# Side-chain substitutions in a minibinder against a ketosteroid isomerase-like protein

The target was a ketosteroid isomerase-like protein from Bacteroidota, possibly a single domain of a longer chain. Its site lay mainly on β-strands, where aromatic and aliphatic side chains sat among charged ones.

Target sequence: MTNKDLILAYFNCYEIGDRNRLQSLLDEDFQFSSPHDPMLTKEDYFRKCWPFHKKASAYHIDTFLEDKNSIFVIYTCTTDNENKFENAEYFQIENAKIKKVRVFYGTLNN

Starting binder, 71 residues: MEVVEKVKLSDNELAVIIRRNGDYFEIELYRTDGGVYVNIVIKDKEEFKPIVKLLSKYNPKILEVYKKVIE

Predicted structure:
């Protein structure tokens, strides 16, 4: 599984609500951060962030940049109300698992 | 305090501006038509550095801009 396949699987887990697969893609010491939540453990991530899968209908990757185990993505998410938003996310991969995710909010909202 | 450099990330998709604003750093990604696409704001220098390194693979001038902004 390439690093790109791992990142695509990450977003697919949100699209189909596959919590068990998402948990297997993330390292045991996984760390999450966003402007709203500056540092979450894996347990806190699933409690606070994972429920968004109920609203996320589709992800489209607009930009995919990779250097070794560092990945930067810009994507468009379509929600269940057909609203759209854009975010950037930075990923660190370690031992074929996602070790870190950092979310940056896009500036365009309609 | 702001240092602004406009650097293309690719020939026809994104351009990058890196600036410093007090205690935090900003990377603005925008389309070649000039609109701001994503604004990345980071307070932690150690979190900012890996993103700059990744972007610099696509345009080494990004690392030069980063050095001016940081030091």
């Amino acid at each position: 599984m390439t690093n790109k396949d791992l990142i695509l699987a990450y977003f697919n887990c949100y699209e189909i609500g596959d919590r068990n697969r998402l948990q297997s893609l993330l390292d045991e010491d996984f760390q999450f951060s966003s402007p709203h939540d500056p540092m979450l453990t894996k347990e806190d991530y699933f409690r606070k962030c994972w429920p968004f899968h109920k609203k996320a209908s589709a992800y489209h990757i607009d930009t995919f940049l990779e250097d070794k185990n560092s990945i930067f993505v810009i994507y468009t998410c379509t929600t269940d109300n057909e609203n759209k938003f854009e975010n950037a996310e930075y990923f660190q991969i370690e031992n074929a698992k996602i070790k870190k995710v950092r979310v940056f909010y896009g500036t365009l909202n309609n | 305090m702001e240092v602004v450099e406009k650097v293309k990330l690719s020939d026809n998709e994104l351009a990058v501006i890196i600036r410093r604003n007090g205690d935090y750093f900003e990377i603005e990604l925008y389309r070649t038509d000039g609109g701001v696409y994503v604004n990345i704001v980071i307070k932690d220098k150690e979190e900012f550095k890996p993103i700059v390194k990744l972007l610099s693979k696509y345009n080494p001038k990004i690392l030069e801009v980063y050095k001016k902004v940081i030091e």

The binder initially presented its third strand to the target's Phe72, Ala88, Phe104 and Gly106, and its helix to Tyr90 and the stretch from Leu65 to Phe72. Salt bridges joined binder Arg31 to target Glu86 and binder Glu47 to target Arg102.

All structures and outcomes here were computed, and none was confirmed by experiment. Each trial made substitutions in the running best binder, which was replaced only when a variant ranked better.

## Trial 1: Y37F, V38I and I40M

On the binder's third strand, Tyr37 had only grazed the target, Val38 had rested on target Ala88 and Gly106, and Ile40 on Phe72 and Phe104. The variant was predicted to bind more tightly and became the running best.

Phe37 met target Ile74 and formed a main-chain hydrogen bond with Thr107, Ile38 additionally reached Ile74 and Asn87, and Met40 kept both aromatic partners. The strand probably fitted more closely, though no single substitution could be credited.

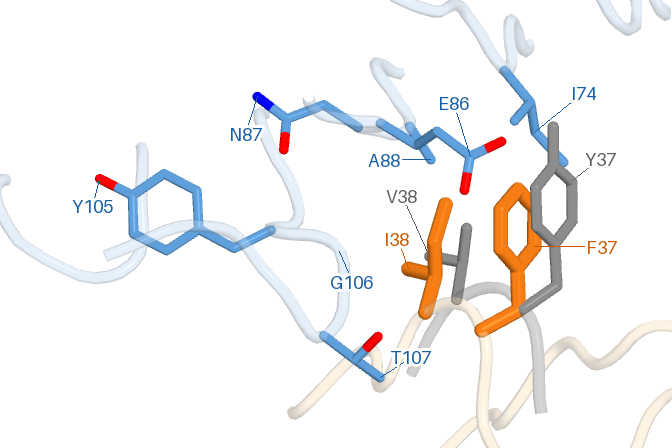
V38I and Y37F near target Ile74, Asn87, Ala88 and Thr107, with old side chains gray, new ones orange and target residues blue. Dashes in these pictures mark polar contacts in a single prediction; the text follows the consensus of the predictions, so the two can differ.

## Trial 2: F37H and I38Y

Binder Phe37 and Ile38 had shared the target's Ile74. Their replacement ranked worse.

His37 kept the main-chain bond but left Ile74, while Tyr38 gained a hydrogen bond to target Glu86. The binder's helix lost contacts with Phe72 and Phe104, suggesting that the polar gain did not repay the lost hydrophobic packing.

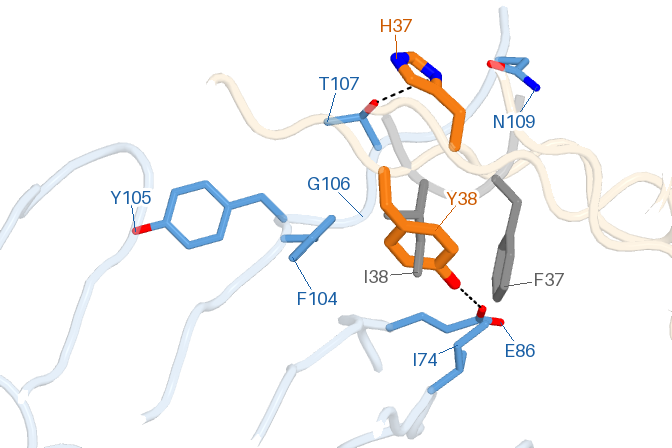
I38Y and F37H beside target Ile74, Glu86 and Thr107.

## Trial 3: D11H

Asp11, in a binder loop, had made no lasting contact with the target. The substitution was predicted to be harmless but offered no advantage, and it was not kept. His11 also lacked a partner, which probably explained the tolerance despite some lost packing elsewhere.

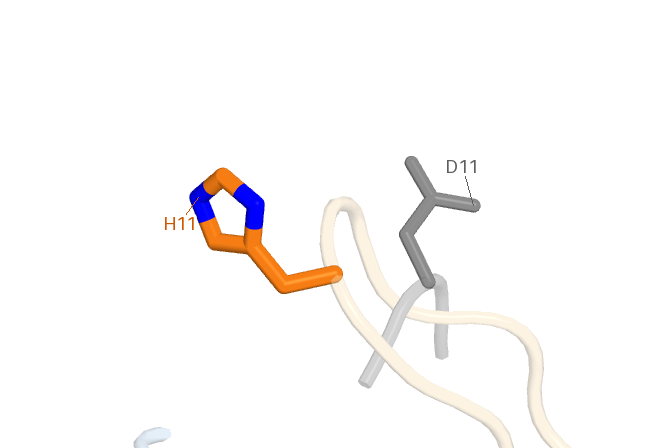
D11H, with the earlier binder superimposed on the new pose and no target residue near enough to draw.

## Trial 4: L9K, N39E and L55A

The binder's loop residue Leu9 had brushed target Leu65, strand residue Asn39 had brushed Tyr105, and helix residue Leu55 had lain against Phe72. By the model, the variant was far less likely to bind.

No reliable arrangement of the complex emerged. Reduced cover of Phe72 or the added charges might have been responsible.

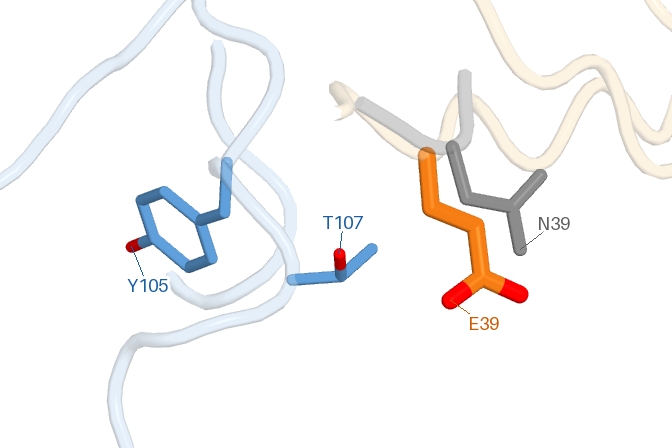
N39E with target Tyr105 and Thr107.

## Trial 5: P50G

Pro50, in the binder's helix, had made only glancing contact with target Tyr90. Predicted affinity increased, and the substitution was carried forward.

Gly50 scarcely met Tyr90 either, but binder Glu47 now packed against Tyr90 and Arg102, and binder Lys57 formed a salt bridge with Asp67. Proline constrains the backbone and lacks an amide hydrogen, so its removal may have let the helix settle against the target.

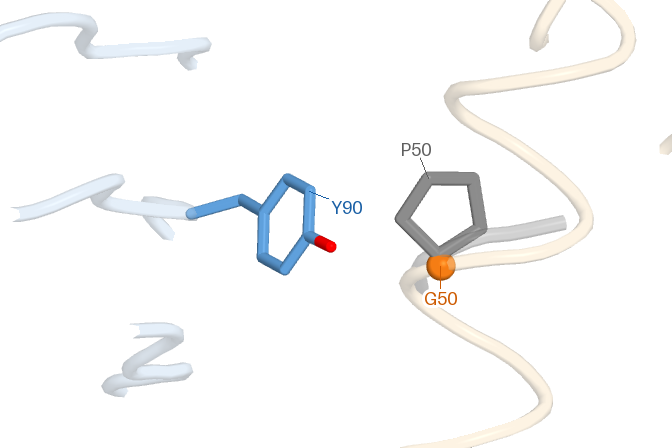
P50G next to target Tyr90.

## Trial 6: M40W

The binder's Met40 had lain against target Phe72 and Phe104. Tryptophan in its place was predicted to be very harmful.

Trp40 kept both partners and reached Ala88, but the bridge from binder Arg31 to target Glu86 disappeared, along with packing at Asn87 and Tyr90. The rigid indole probably displaced its surroundings where flexible methionine had conformed to them.

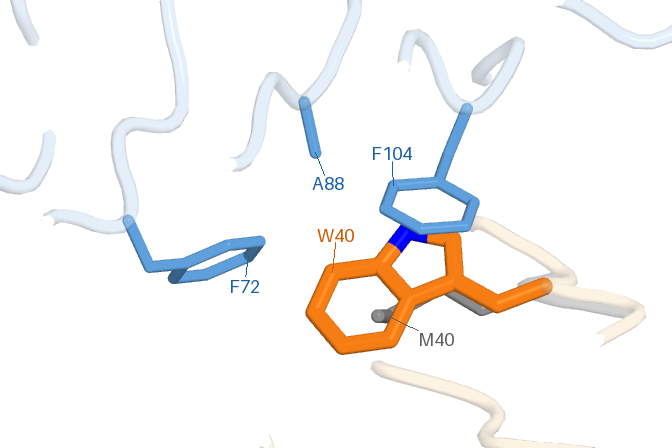
M40W among target Phe72, Ala88 and Phe104.

## Trial 7: I38L and L54W

Binder Ile38 had touched target Asn87, Ala88 and Gly106, while Leu54, on the helix, had nestled among Leu65, Asp67, Ser70, Ile71, Phe72 and Tyr90. The pair ranked far worse.

The binder could not be placed with confidence. Crowding at the enclosed position 54 was plausible, although I38L might have contributed.

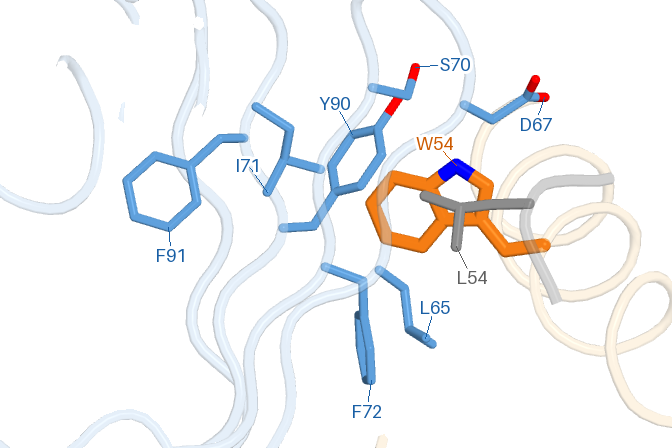
L54W amid target Leu65, Ser70, Phe72 and Tyr90.

## Trial 8: K45P

Lys45, early in the binder's helix, had no regular partner on the target. Predicted affinity was essentially unchanged, and lysine was retained. Pro45 likewise stayed clear of the interface, and may have been tolerated because proline disturbs a helix least near its start.

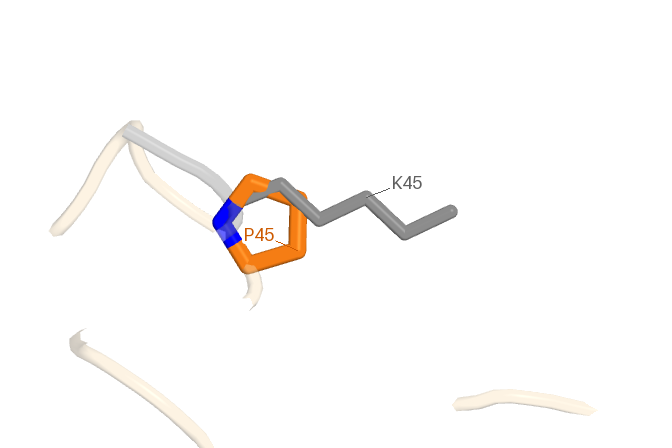
K45P, with no target residue within drawing distance.

## Trial 9: F37Y and L54Y

Binder Phe37 had engaged target Ile74 and Thr107, and Leu54 had filled the niche beside Ser70 and Phe72. With tyrosine at both positions, the design was predicted to bind much more weakly.

The modelled complex was too uncertain to interpret. Together with L54W, the result suggested that position 54 had little room for a ring, though neither substitution was tested alone.

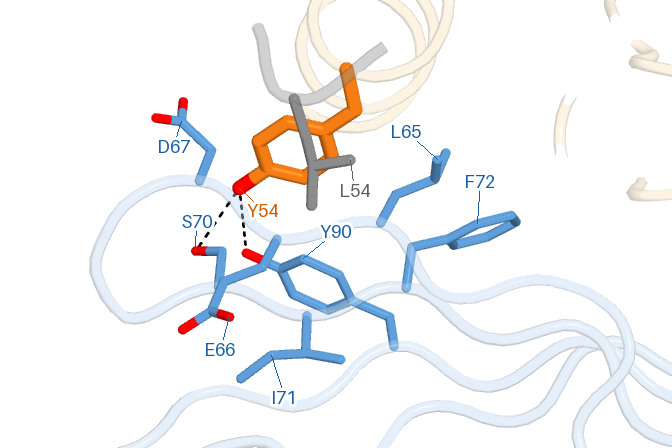
L54Y with target Leu65, Asp67, Ser70 and Phe72.

## Trial 10: I51M and K53R

In the binder's helix, Ile51 had leaned on target Tyr90 and Phe104, and Lys53 had skimmed Asp67. Predicted affinity decreased.

Met51 kept its partners and added Phe72, while Arg53 remained peripheral. These contacts did not explain the decline.

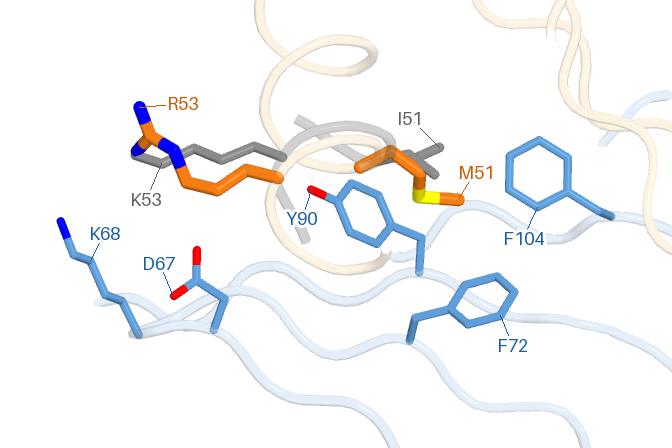
I51M and K53R near target Asp67, Phe72, Tyr90 and Phe104.

## Trial 11: L14Y, I42V and K57Y

Leu14, on the binder's first strand, had just reached target Ile74. Binder Ile42 had rested on Phe104, and Lys57 had paired with Asp67. The combination was predicted to be harmful.

Tyr14 packed against Ile74 and Val42 retained Phe104, but Tyr57 exchanged the salt bridge for a hydrogen bond. The lost charge pairing, or the departure of binder Phe37 from Ile74, may have outweighed the gains.

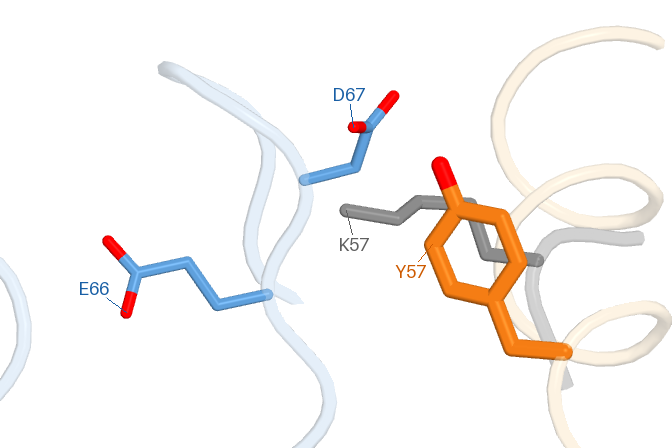
K57Y beside target Glu66 and Asp67.

## Trial 12: I38L, N39Y and M40Y

Along the binder's third strand, Ile38 had met target Asn87, Ala88 and Gly106, Asn39 had grazed Tyr105, and Met40 had spanned Phe72 and Phe104. This variant ranked far worse.

Leu38 traded Asn87 and Ala88 for Ile74, Tyr39 added little, and Tyr40 lost Phe72. As with M40W, a ring at position 40 appeared to fit poorly, although the altered branching at 38 could also have mattered.

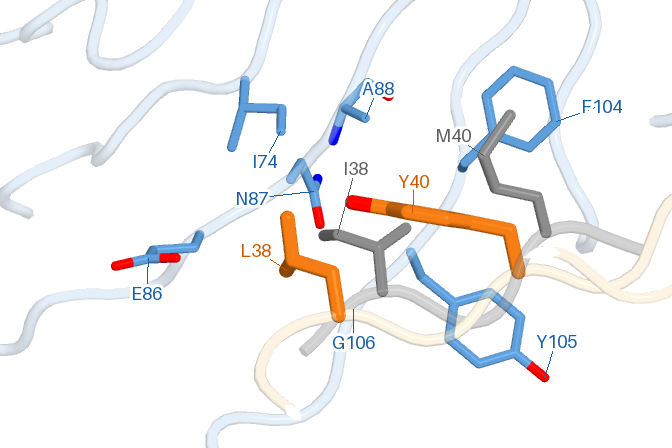
I38L and M40Y with target Ile74, Ala88, Phe104 and Gly106.

## Trial 13: L29W, F37M and K57R

Leu29, on the binder's second strand, had contacted target Phe72 and Ile74. Binder Phe37 had also covered Ile74, and Lys57 had bridged to Asp67. The model rated the new design less likely to bind.

Arg57 preserved the bridge and bonded to the target's Glu66 backbone, but Trp29 lost Phe72 and Met37 lost Ile74. Poorer hydrophobic cover seemed the likeliest cost.

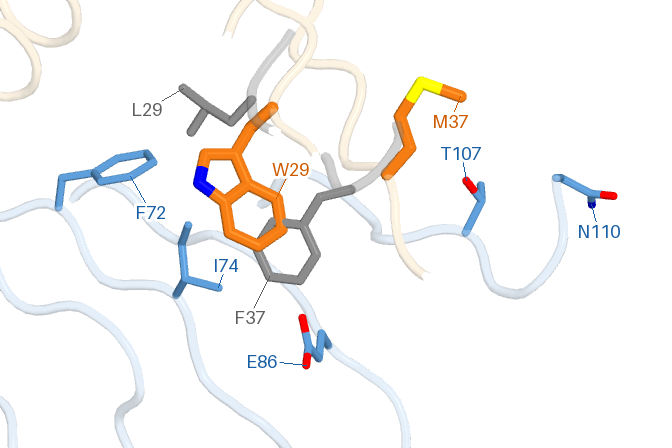
F37M and L29W near target Phe72, Ile74 and Thr107.

## Trial 14: L54N and Y58L

Binder Leu54 had occupied the niche by target Ser70 and Phe72, while Tyr58 had lain on Leu65 and bonded to the Glu66 backbone. The substitutions were predicted to be helpful, and both entered the running best.

Asn54 formed hydrogen bonds with Ser70 and the backbone of Glu66, Asp67 and Phe72. Leu58 kept only the Leu65 contact. Asparagine is close to leucine in shape but can donate and accept hydrogen bonds, so it probably satisfied polar groups that leucine had merely covered. Its share of the gain was not isolated.

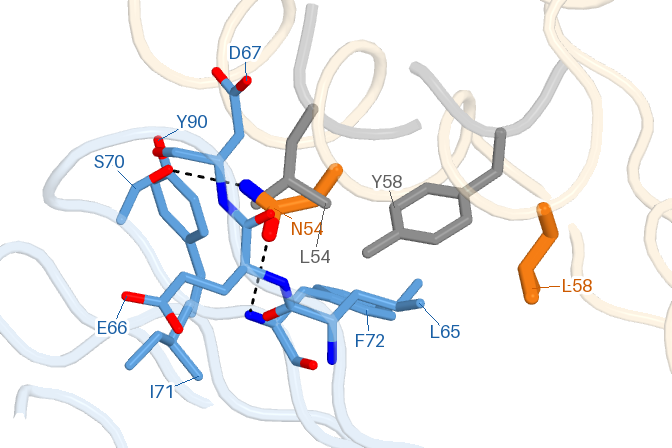
L54N and Y58L with target Leu65, Glu66, Asp67, Ser70 and Phe72.

## Trial 15: N54S and S56G

Binder Asn54 had held the hydrogen-bond network around target Ser70, whereas Ser56 had no stable partner. Predicted affinity decreased sharply.

Ser54 made only faint contacts, and Gly56 had no steady ones. Serine was probably too short to sustain the network, and glycine may also have loosened the helix.

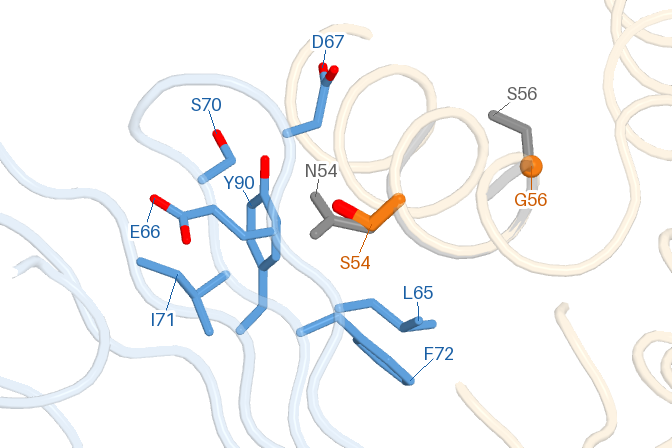
N54S and S56G near target Glu66, Asp67, Ser70 and Phe72.

## Trial 16: R31K, M40I and E47Q

Binder Arg31 and Glu47 had formed salt bridges with target Glu86 and Arg102, and Met40 had covered Phe72 and Phe104. Much weaker binding was predicted.

The binder shifted, and none of the new residues held a steady contact. Isoleucine had packed at position 40 in the starting design, so suspicion fell on the lost bridges, which may have helped orient the binder.

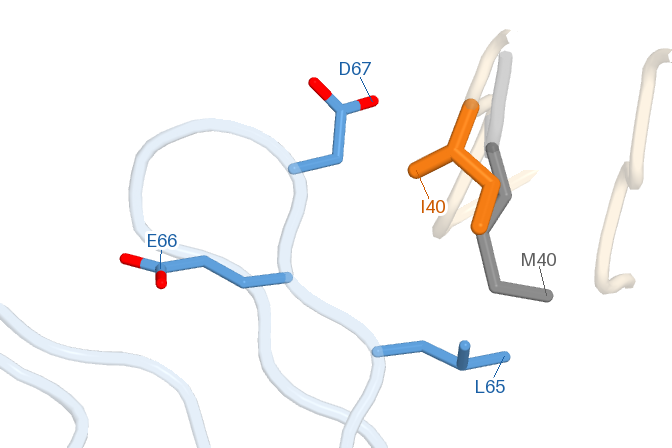
M40I with target Leu65, Glu66 and Asp67, the earlier binder superimposed on the new pose.

## Trial 17: F37L, I42V and G50P

Binder Phe37 had engaged target Ile74, Glu86 and Thr107, Ile42 had touched Phe104, and Gly50 had lain at the fringe of Ser70 and Tyr90. The design ranked far worse than the running best.

Leu37 lost Ile74, while Val42 kept Phe104. Pro50 pressed on Tyr90, but binder Glu47 left that ring and Asn54 lost its bond to Ser70. This was consistent with proline unseating the helix, as trial 5 had suggested, though the smaller strand residues might have added to the loss.

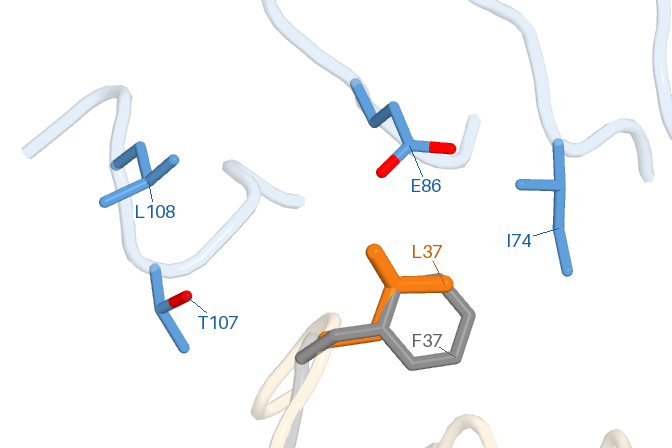
F37L beside target Ile74, Glu86 and Thr107.

## Trial 18: L29V and I51T

The binder's Leu29 had contacted target Ile74, and Ile51 had sat among Phe72, Tyr90 and Phe104. Shortening both was predicted to be strongly harmful.

Val29 no longer held the target, and Thr51 retained only Phe72. The smaller residues probably left gaps, and threonine brought a hydroxyl into largely nonpolar surroundings.

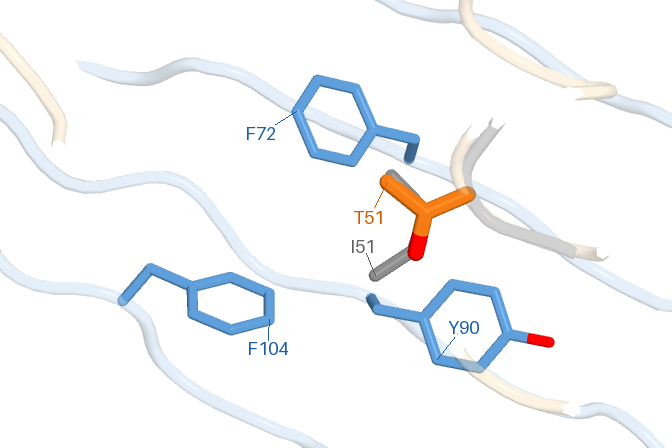
I51T among target Phe72, Tyr90 and Phe104.

## Trial 19: R31H, V36R and L55Y

Binder Arg31 had paired with target Glu86, the backbone of loop residue Val36 had bonded to Thr107, and Leu55 had rested on Phe72. Binding became far less likely, by the model.

His31 lost the bridge and Arg36 the hydrogen bond. Tyr55 added Leu65, but binder Asn54 lost its bond to the Phe72 backbone. The extra packing apparently could not offset these polar losses.

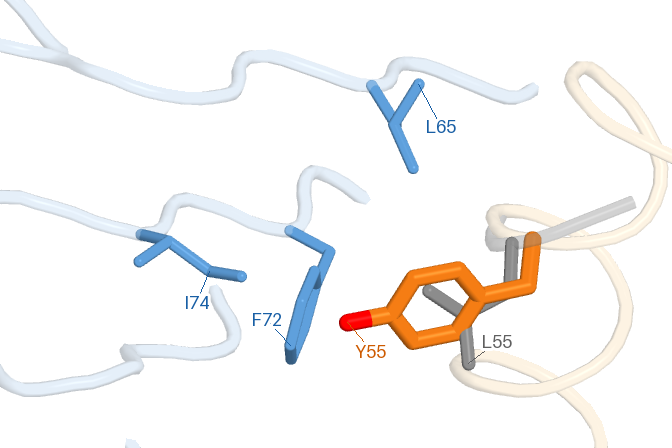
L55Y with target Leu65, Phe72 and Ile74.

## The final design: Y37F, V38I, I40M, P50G, L54N and Y58L

The overall best design came from trial 14 and included the substitutions of trials 1 and 5. It ranked far better than the starting binder, and its interface was predicted with confidence.

Final sequence: MEVVEKVKLSDNELAVIIRRNGDYFEIELYRTDGGVFINMVIKDKEEFKGIVKNLSKLNPKILEVYKKVIE

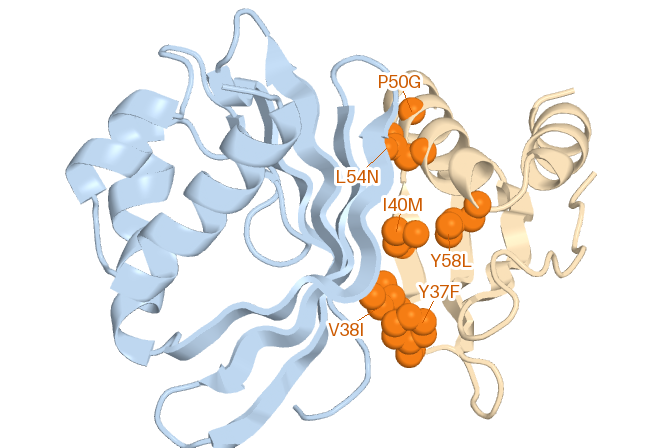
The whole final complex, with the target pale blue, the binder pale orange and side chains that differ from the start as orange spheres.

The predictions favored a hydrophobic center of medium-sized side chains, with binder Met40, Ile42, Ile51 and Leu55 covering the patch formed by target Phe72, Tyr90 and Phe104. Beside it, they favored Phe37 and Leu29 against target Ile74, Ile38 against Asn87 and Ala88, and a main-chain bond to Thr107.

Along the binder's helix, the preferred combination was a compact amide at 54 that could reach the target's backbone, leucine at 58, and glycine rather than proline at 50. Around the rim, binder Arg31, Glu47 and Lys57 complemented the charges of target Glu86, Arg102 and Asp67.

The predictions disfavored bulky rings at 40 and 54, shortened side chains at 29, 51 and 54, and broken salt bridges. Of these cautions, only that against tryptophan at 40 rested on a substitution made alone. A larger side chain often gained a contact while others were lost, so the designs favored were those that improved the local fit and left the surrounding interface largely intact.